Researcher: The target is a DUF386 domain-containing protein from an unclassified Vibrio, possibly just one domain of it: MLLCHINQIEHYHYLPEAIRQGLQYIASIDDPENVAIGRHDIKGDLMFAVVMEYTTEAAADKQAELHQQYIDIQTLLSGTETIEYGLPNADNTPATDYDEKSDFQLLSNVANPQRITLRTGDCALFFPTEPHKPGCSAETQINVKKMVVKIHHSLLK

The starting design is an 82-residue minibinder: MKLKVYLLSSGELVVVNENGNYLVLDVEPKKPKKYKITARDGDKEIVAELEIEAENYNELKKKIIEKLKEEGLEDLKKVAVQ

Modelled complex:
């Protein structure tokens, strides 16, 4: 997991080019409040952005997810949200088997969880195998507009 | 049967029932507040296609549950639906 701000991308010149391209895509958005909901292709299925709008929920009402093929760059276009996350751990509790087509596994419990609260302009990167539960309320339910850049791990070679 | 809907970072939704069966839902915005939903099972076969009007993803989740119950699909098993 990596936490950074979109205004600090130049500090991360040593990251793989694909990750820097994903961060630069986010940084290039002129009018974040008017980005269309849905999928935006960057490099076809190898790199794309998804824009969603929702109200945050209590962490207890959600399940964590992990991926095996894609890196997430999670960022807020507006609002705030808390993300619970952890490391790969034998004590994590799967809720589903891994779904290869959609590249996810749900987890009903994450061992030794950590929490971060994102504000507009913050980016949280989650690598394959890292469980994360985004969209959590910190204190109150908040409406958010979110972008996730999905980067296929093959681009990091 | 109780259904829960989870939003993935991919923008897809997952509907899970008490028996651990699930569907993956592709969410395609067509117009402001109008979504095309394509539901697939674990074998990747399309089991339902829905059009739903919703103010946001939280309302969309609720309406998806209502539609699945109306169609008798709460066991989340393969049935062709129009």
């Amino acid at each position: 997991m990596l936490l950074c701000h979109i205004n600090q991308i130049e500090h991360y010149h040593y990251l793989p080019e694909a990750i820097r391209q994903g961060l630069q895509y986010i940084a290039s958005i002129d009018d974040p409040e008017n980005v269309a909901i849905g999928r935006h292709d960057i490099k076809g299925d190898l790199m794309f952005a998804v824009v969603m709008e929702y109200t945050t929920e209590a962490a207890a009402d959600k399940q964590a997810e992990l991926h095996q093929q894609y890196i997430d760059i999670q960022t807020l276009l507006s609002g705030t949200e808390t993300i619970e996350y952890g490391l790969p751990n034998a004590d994590n509790t799967p809720a589903t088997d891994y779904d290869e087509k959609s590249d996810f596994q749900l987890l009903s419990n994450v061992a030794n969880p950590q929490r971060i609260t994102l504000r507009t302009g913050d980016c949280a990167l989650f690598f394959p195998t890292e469980p994360h539960k985004p969209g959590c309320s910190a204190e109150t339910q908040i409406n958010v507009k979110k972008m996730v850049v999905k980067i296929h791990h093959s681009l990091l070679k | 049967m109780k259904l829960k809907v989870y939003l993935l970072s991919s923008g897809e939704l997952v509907v899970v029932n008490e028996n651990g069966n699930y569907l993956v839902l592709d969410v395609e915005p067509k117009k402001p507040k109008k979504y095309k939903i394509t539901a697939r099972d674990g074998d990747k076969e399309i089991v339902a296609e829905l059009e739903i009007e919703a103010e946001n993803y939280n309302e969309l989740k609720k309406k998806i549950i209502e539609k699945l119950k109306e169609e008798g699909l709460e066991d989340l098993k393969k049935v062709a639906v129009q």

How does it sit?

Modeller: Every structure and binding effect here is a prediction, not an experimental finding. The binder lays its strands against the target. Its L8, V14, Y22 and V24 gather around target F104, while its Y6 and V14 meet target L106. Binder S9 hydrogen-bonds to target E65, H67, D72 and K150. Binder L7 and Y57 rest against target M52, and the helix carrying Y57 also reaches target E53, T55 and E57.

Researcher: Does K69E/E71K disrupt the binder's association with the target?

Modeller: No, predicted association is essentially unaffected. Both positions lie on the binder's first helix and have no lasting contact with the target before or after the charge swap. The starting design remains the incumbent, the best so far.

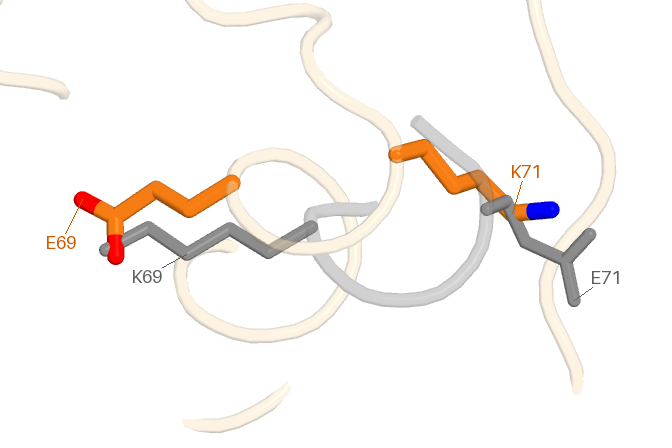
Binder replacements K69E/E71K, with old side chains gray and new ones orange; target residues, blue in these close-ups, are too distant to appear. Only one of the repeated predictions is pictured each time, with dashes for its possible hydrogen bonds; the text follows the consensus of the predictions, so the two can differ.

Researcher: Does the L8G/Y22N variant bind more tightly than the incumbent?

Modeller: No, less tightly, by prediction. On the binder's first strand, L8 lies against target E65 and F104, whereas glycine only grazes M52 and E65. On its third strand, Y22 contacts target T96, D99 and F104 and hydrogen-bonds to D99; asparagine keeps only T96. Uncovering F104 plausibly costs binding, but the two replacements' shares cannot be separated.

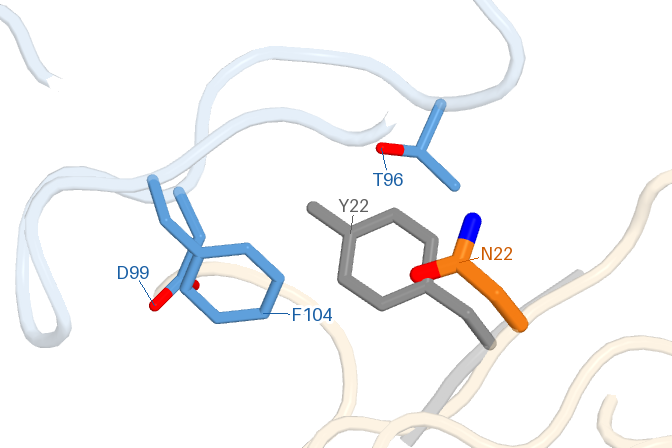
Binder Y22N with target T96, D99 and F104.

Researcher: Tell me what K61G does to affinity.

Modeller: It raises predicted affinity, and this variant becomes the incumbent. On the binder's first helix, K61 forms a salt bridge with target E57 but also sits near the positive target K62. Glycine gives up both, and binder Y57 gains contact with target I37. Relief from repulsion, or room to settle, may outweigh the lost bridge.

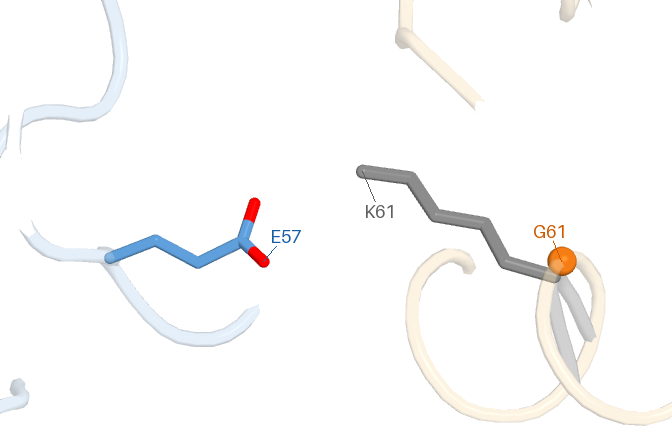
Binder K61G with target E57.

Researcher: I'm thinking about K77I. Worth it?

Modeller: Not for binding; no change is expected. Neither side chain engages the target from this binder loop. Elsewhere, the backbone of binder G42 gains a hydrogen bond to target K101, while binder R40 loses its bond to target S102. The incumbent stays.

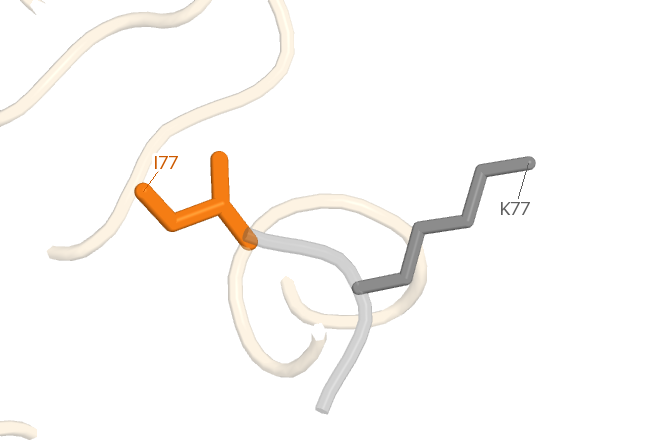
Binder K77I, with no target residue near enough to draw.

Researcher: Does L8Y/E55R disrupt association?

Modeller: Yes, severely, in the prediction. Tyrosine keeps leucine's contacts with target E65 and F104 and adds hydrogen bonds to target H67 and the backbone of D103 and F104. In a binder loop, E55 brushes target E53, while arginine makes no sustained contact. Binder E12 also loses its bond to target S102. The larger ring may fit awkwardly, but either replacement could be responsible. Extra hydrogen bonds do not guarantee improvement.

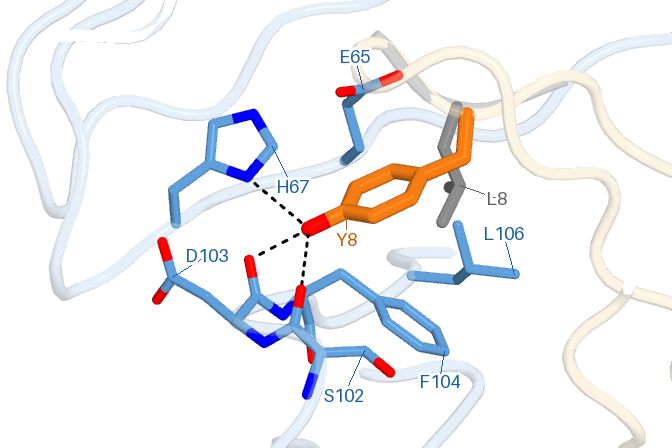
Binder L8Y with target E65, H67, S102, D103, F104 and L106.

Researcher: Does V14I bind more tightly than the incumbent?

Modeller: No, about as tightly in the model, so valine stays. From the binder's second strand, both side chains nestle against target F104 and L106. Isoleucine is likewise nonpolar and beta-branched, and its extra carbon seems to fit without adding anything.

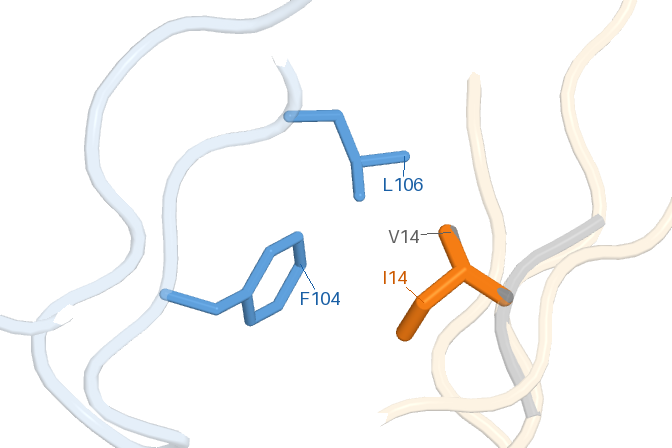
Binder V14I with target F104 and L106.

Researcher: What does V14R do to affinity?

Modeller: It lowers predicted affinity sharply. Arginine still touches target F104 and hydrogen-bonds to S102, but abandons L106. Binder V24 loses target F104, and binder Y6 loses target K62. A new salt bridge from binder D43 to target K101 does not rescue it. A long, charged side chain probably unsettles this nonpolar patch.

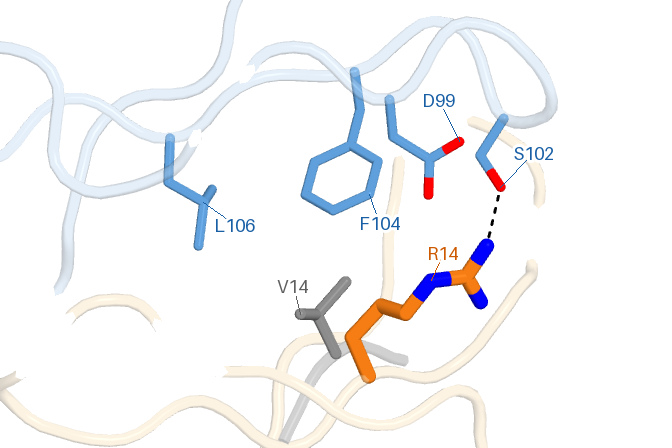
Binder V14R with target D99, S102, F104 and L106.

Researcher: Is Y6L worth it?

Modeller: Probably not; binding is predicted to fall. Leucine on the binder's first strand meets the same target residues as tyrosine: K62, Q63 and L106. However, binder Y57 loses its contact with target I37 and its backbone hydrogen bond to target E53. The shorter side chain may change how the binder seats, weakening a separate part of the interface.

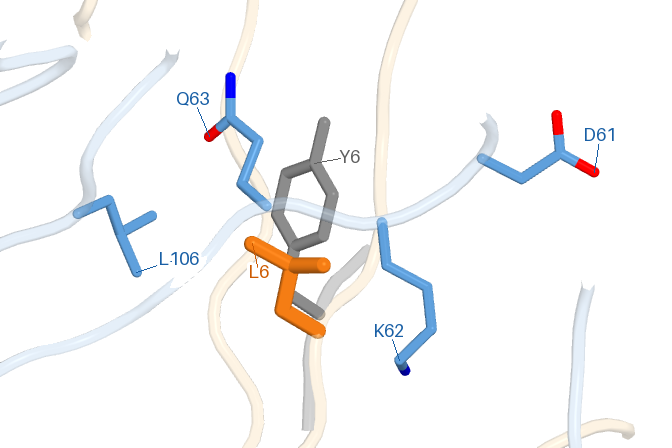
Binder Y6L with target D61, K62, Q63 and L106.

Researcher: Does L13F/E71L disrupt association?

Modeller: No, predicted association is promoted, and this becomes the incumbent, retaining K61G. Neither position, on the binder's second strand and first helix respectively, holds a contact with the target before or after. Target S102 now hydrogen-bonds to binder K44 instead of binder E12 and R40. The contacts do not really explain the gain. An effect on the binder's own packing is possible, but neither replacement can be credited alone.

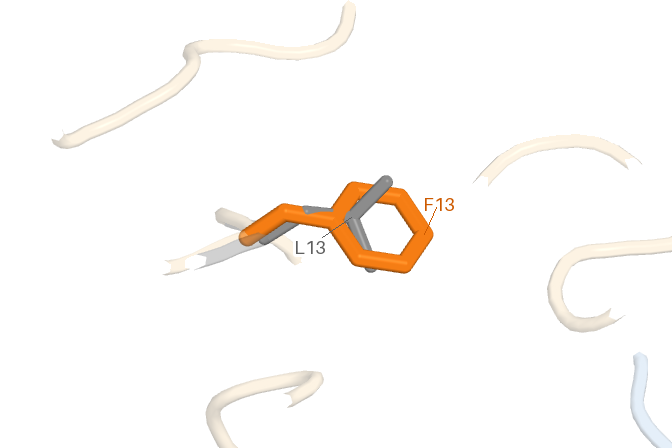
Binder L13F, with no target residue within drawing range.

Researcher: Does M1G bind more tightly than this incumbent?

Modeller: No, just about as tightly, by prediction. The binder's first residue stays clear of the target as either methionine or glycine, so the incumbent stands.

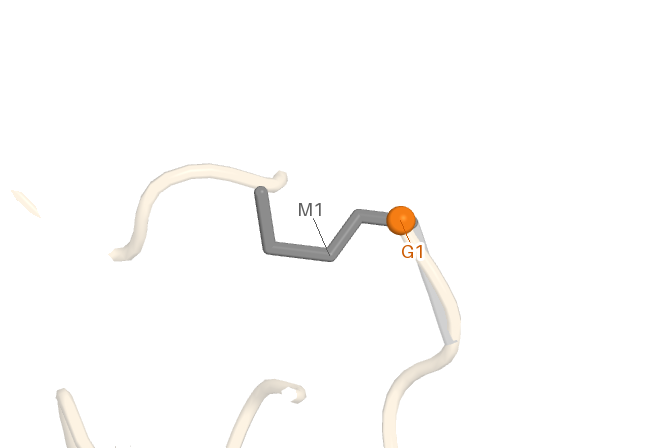
Binder M1G, with no target residue close enough to show.

Researcher: Tell me what K44W does to affinity.

Modeller: It leaves predicted affinity about unchanged. From a binder loop, K44 forms a salt bridge with target D99, hydrogen-bonds to S102 and leans against K101. Tryptophan keeps only the K101 contact, while binder E12 regains its bond to target S102. These polar contacts appear replaceable, but without a gain lysine stays.

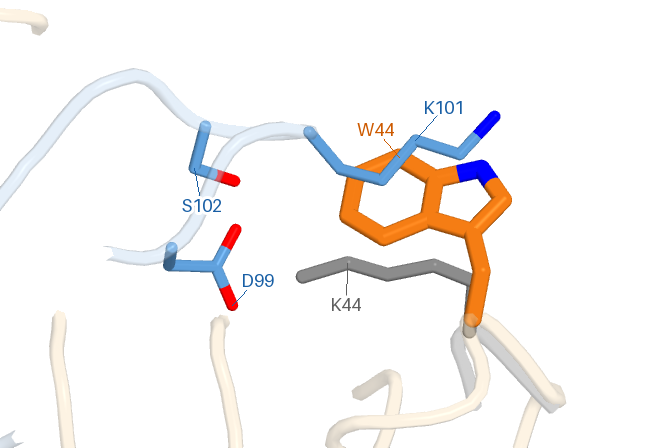
Binder K44W with target D99, K101 and S102.

Researcher: I'm considering Y6R/V14P. Worth it?

Modeller: Probably not; binding is predicted to fall steeply. Binder Y6 and V14 both touch target L106 in the incumbent, but this variant cannot be placed on the target with confidence. There are no reliable new contacts to describe, and the pair alone cannot show which replacement matters.

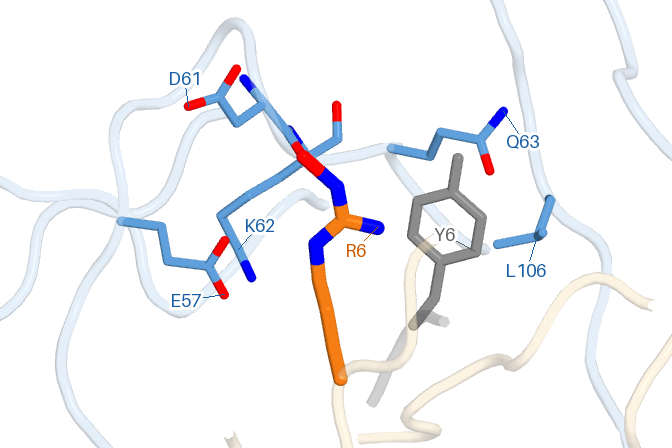
Binder Y6R with target E57, D61, K62, Q63 and L106.

Researcher: Does V14P alone disrupt association?

Modeller: Yes, predicted association is badly disrupted, and the binding position is again uncertain. This replacement is therefore enough to cause a large loss. Proline lacks the backbone NH used in strand pairing, so it may distort the strand that presents valine to target F104 and L106.

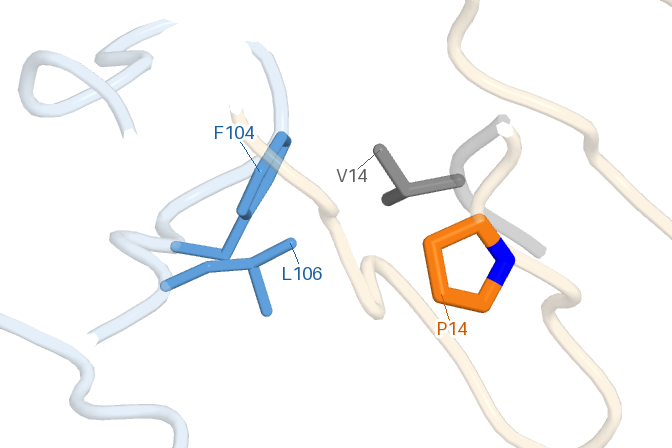
Binder V14P laid onto the earlier design's pose, with target F104 and L106.

Researcher: Does Y6R/E45P bind more tightly than the incumbent?

Modeller: No, it is predicted to bind about as tightly, and the incumbent stays. Arginine gives up tyrosine's contacts with target K62 and L106, but still lies along Q63 and hydrogen-bonds to it and to the backbone of target D61. Binder position 45, in a loop, stays off the target either way, though neighbouring K44 lets go of target K101 and S102.

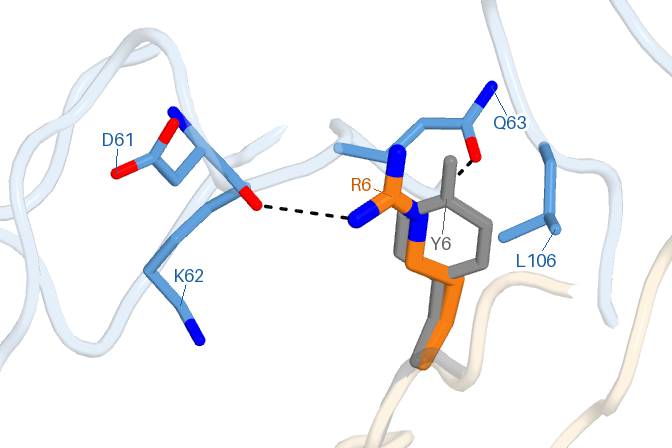
Binder Y6R from the Y6R/E45P variant, with target D61, K62, Q63 and L106.

Researcher: And what does Y6R alone do to affinity?

Modeller: It leaves predicted affinity much the same, so tyrosine stays. Arginine again bonds to target Q63 and the D61 backbone, which may compensate for the lost packing. Since leucine fares worse here, reach and a polar tip may matter more than an aromatic ring.

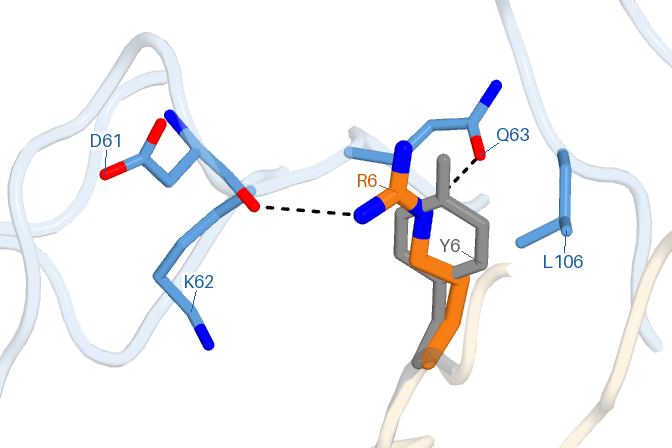
Binder Y6R alone, with target D61, K62, Q63 and L106.

Researcher: Would L8V be worth it?

Modeller: Probably not; weaker binding is predicted. Binder L8 sits against target E65 and F104, whereas valine merely skims M52, E65 and L106 and loses F104. Valine is also nonpolar, but it seems too short to fill this space.

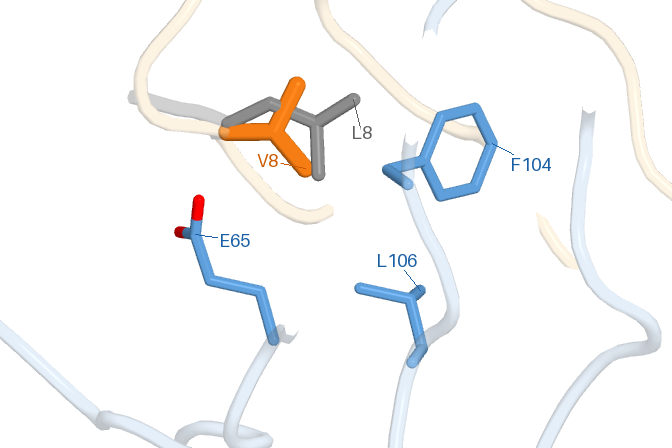
Binder L8V with target E65, F104 and L106.

Researcher: Does E12L disrupt association?

Modeller: Yes, strongly, in the model. On the binder's second strand, E12 has only a glancing contact with target S102, while leucine presses against S102 and F104. Meanwhile, binder S9 loses its hydrogen bonds to target E65 and H67, and binder R40 approaches the like charge of target K101. The new packing may pull the S9 loop away from its polar partners.

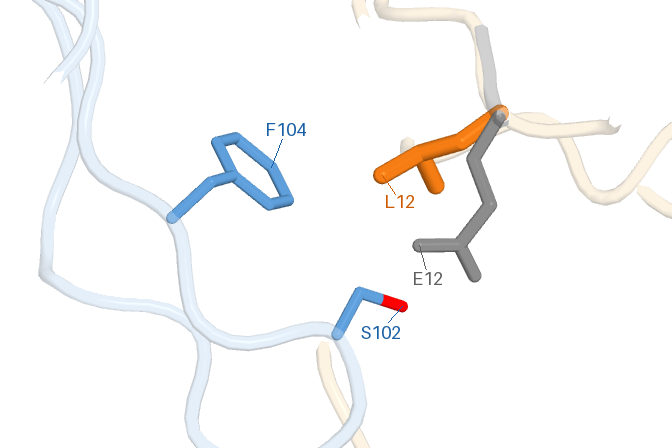
Binder E12L with target S102 and F104.

Researcher: Which design is best overall?

Modeller: The one carrying L13F/K61G/E71L, with a confidently modelled interface and far better predicted binding than the start: MKLKVYLLSSGEFVVVNENGNYLVLDVEPKKPKKYKITARDGDKEIVAELEIEAENYNELGKKIIEKLKELGLEDLKKVAVQ

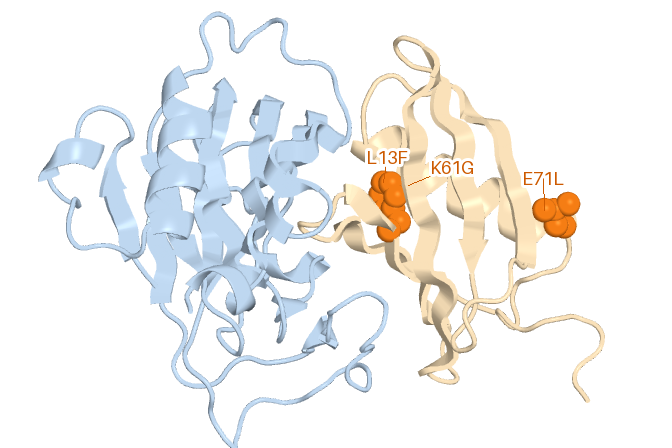
The final complex, with the target pale blue, the binder pale orange and side chains that differ from the start as orange spheres.

Researcher: What does this target want from a binder?

Modeller: The predictions favor nonpolar cover over target F104 and L106, with leucine at binder position 8 and valine or isoleucine at 14, flanked by binder Y22 and V24. They favor a long side chain with a polar tip at binder position 6, either tyrosine or arginine, facing target Q63. Binder S9 supplies hydrogen bonds to target E65, H67 and D72, while binder L7, Y57 and N58 hold the target strand from M52 to T55, though these positions are not varied here.

Glycine is favored over lysine at binder position 61, near target K62. Binder F13 and L71 help as a pair without touching the target, and position 44 accepts lysine or tryptophan. The predictions argue against shortening binder L8, placing arginine or proline at 14, and putting leucine at 6 or 12. They also disfavor the pairs L8G/Y22N and L8Y/E55R. An added contact deserves caution when it costs the packing around target F104 or the hydrogen bonds of binder S9.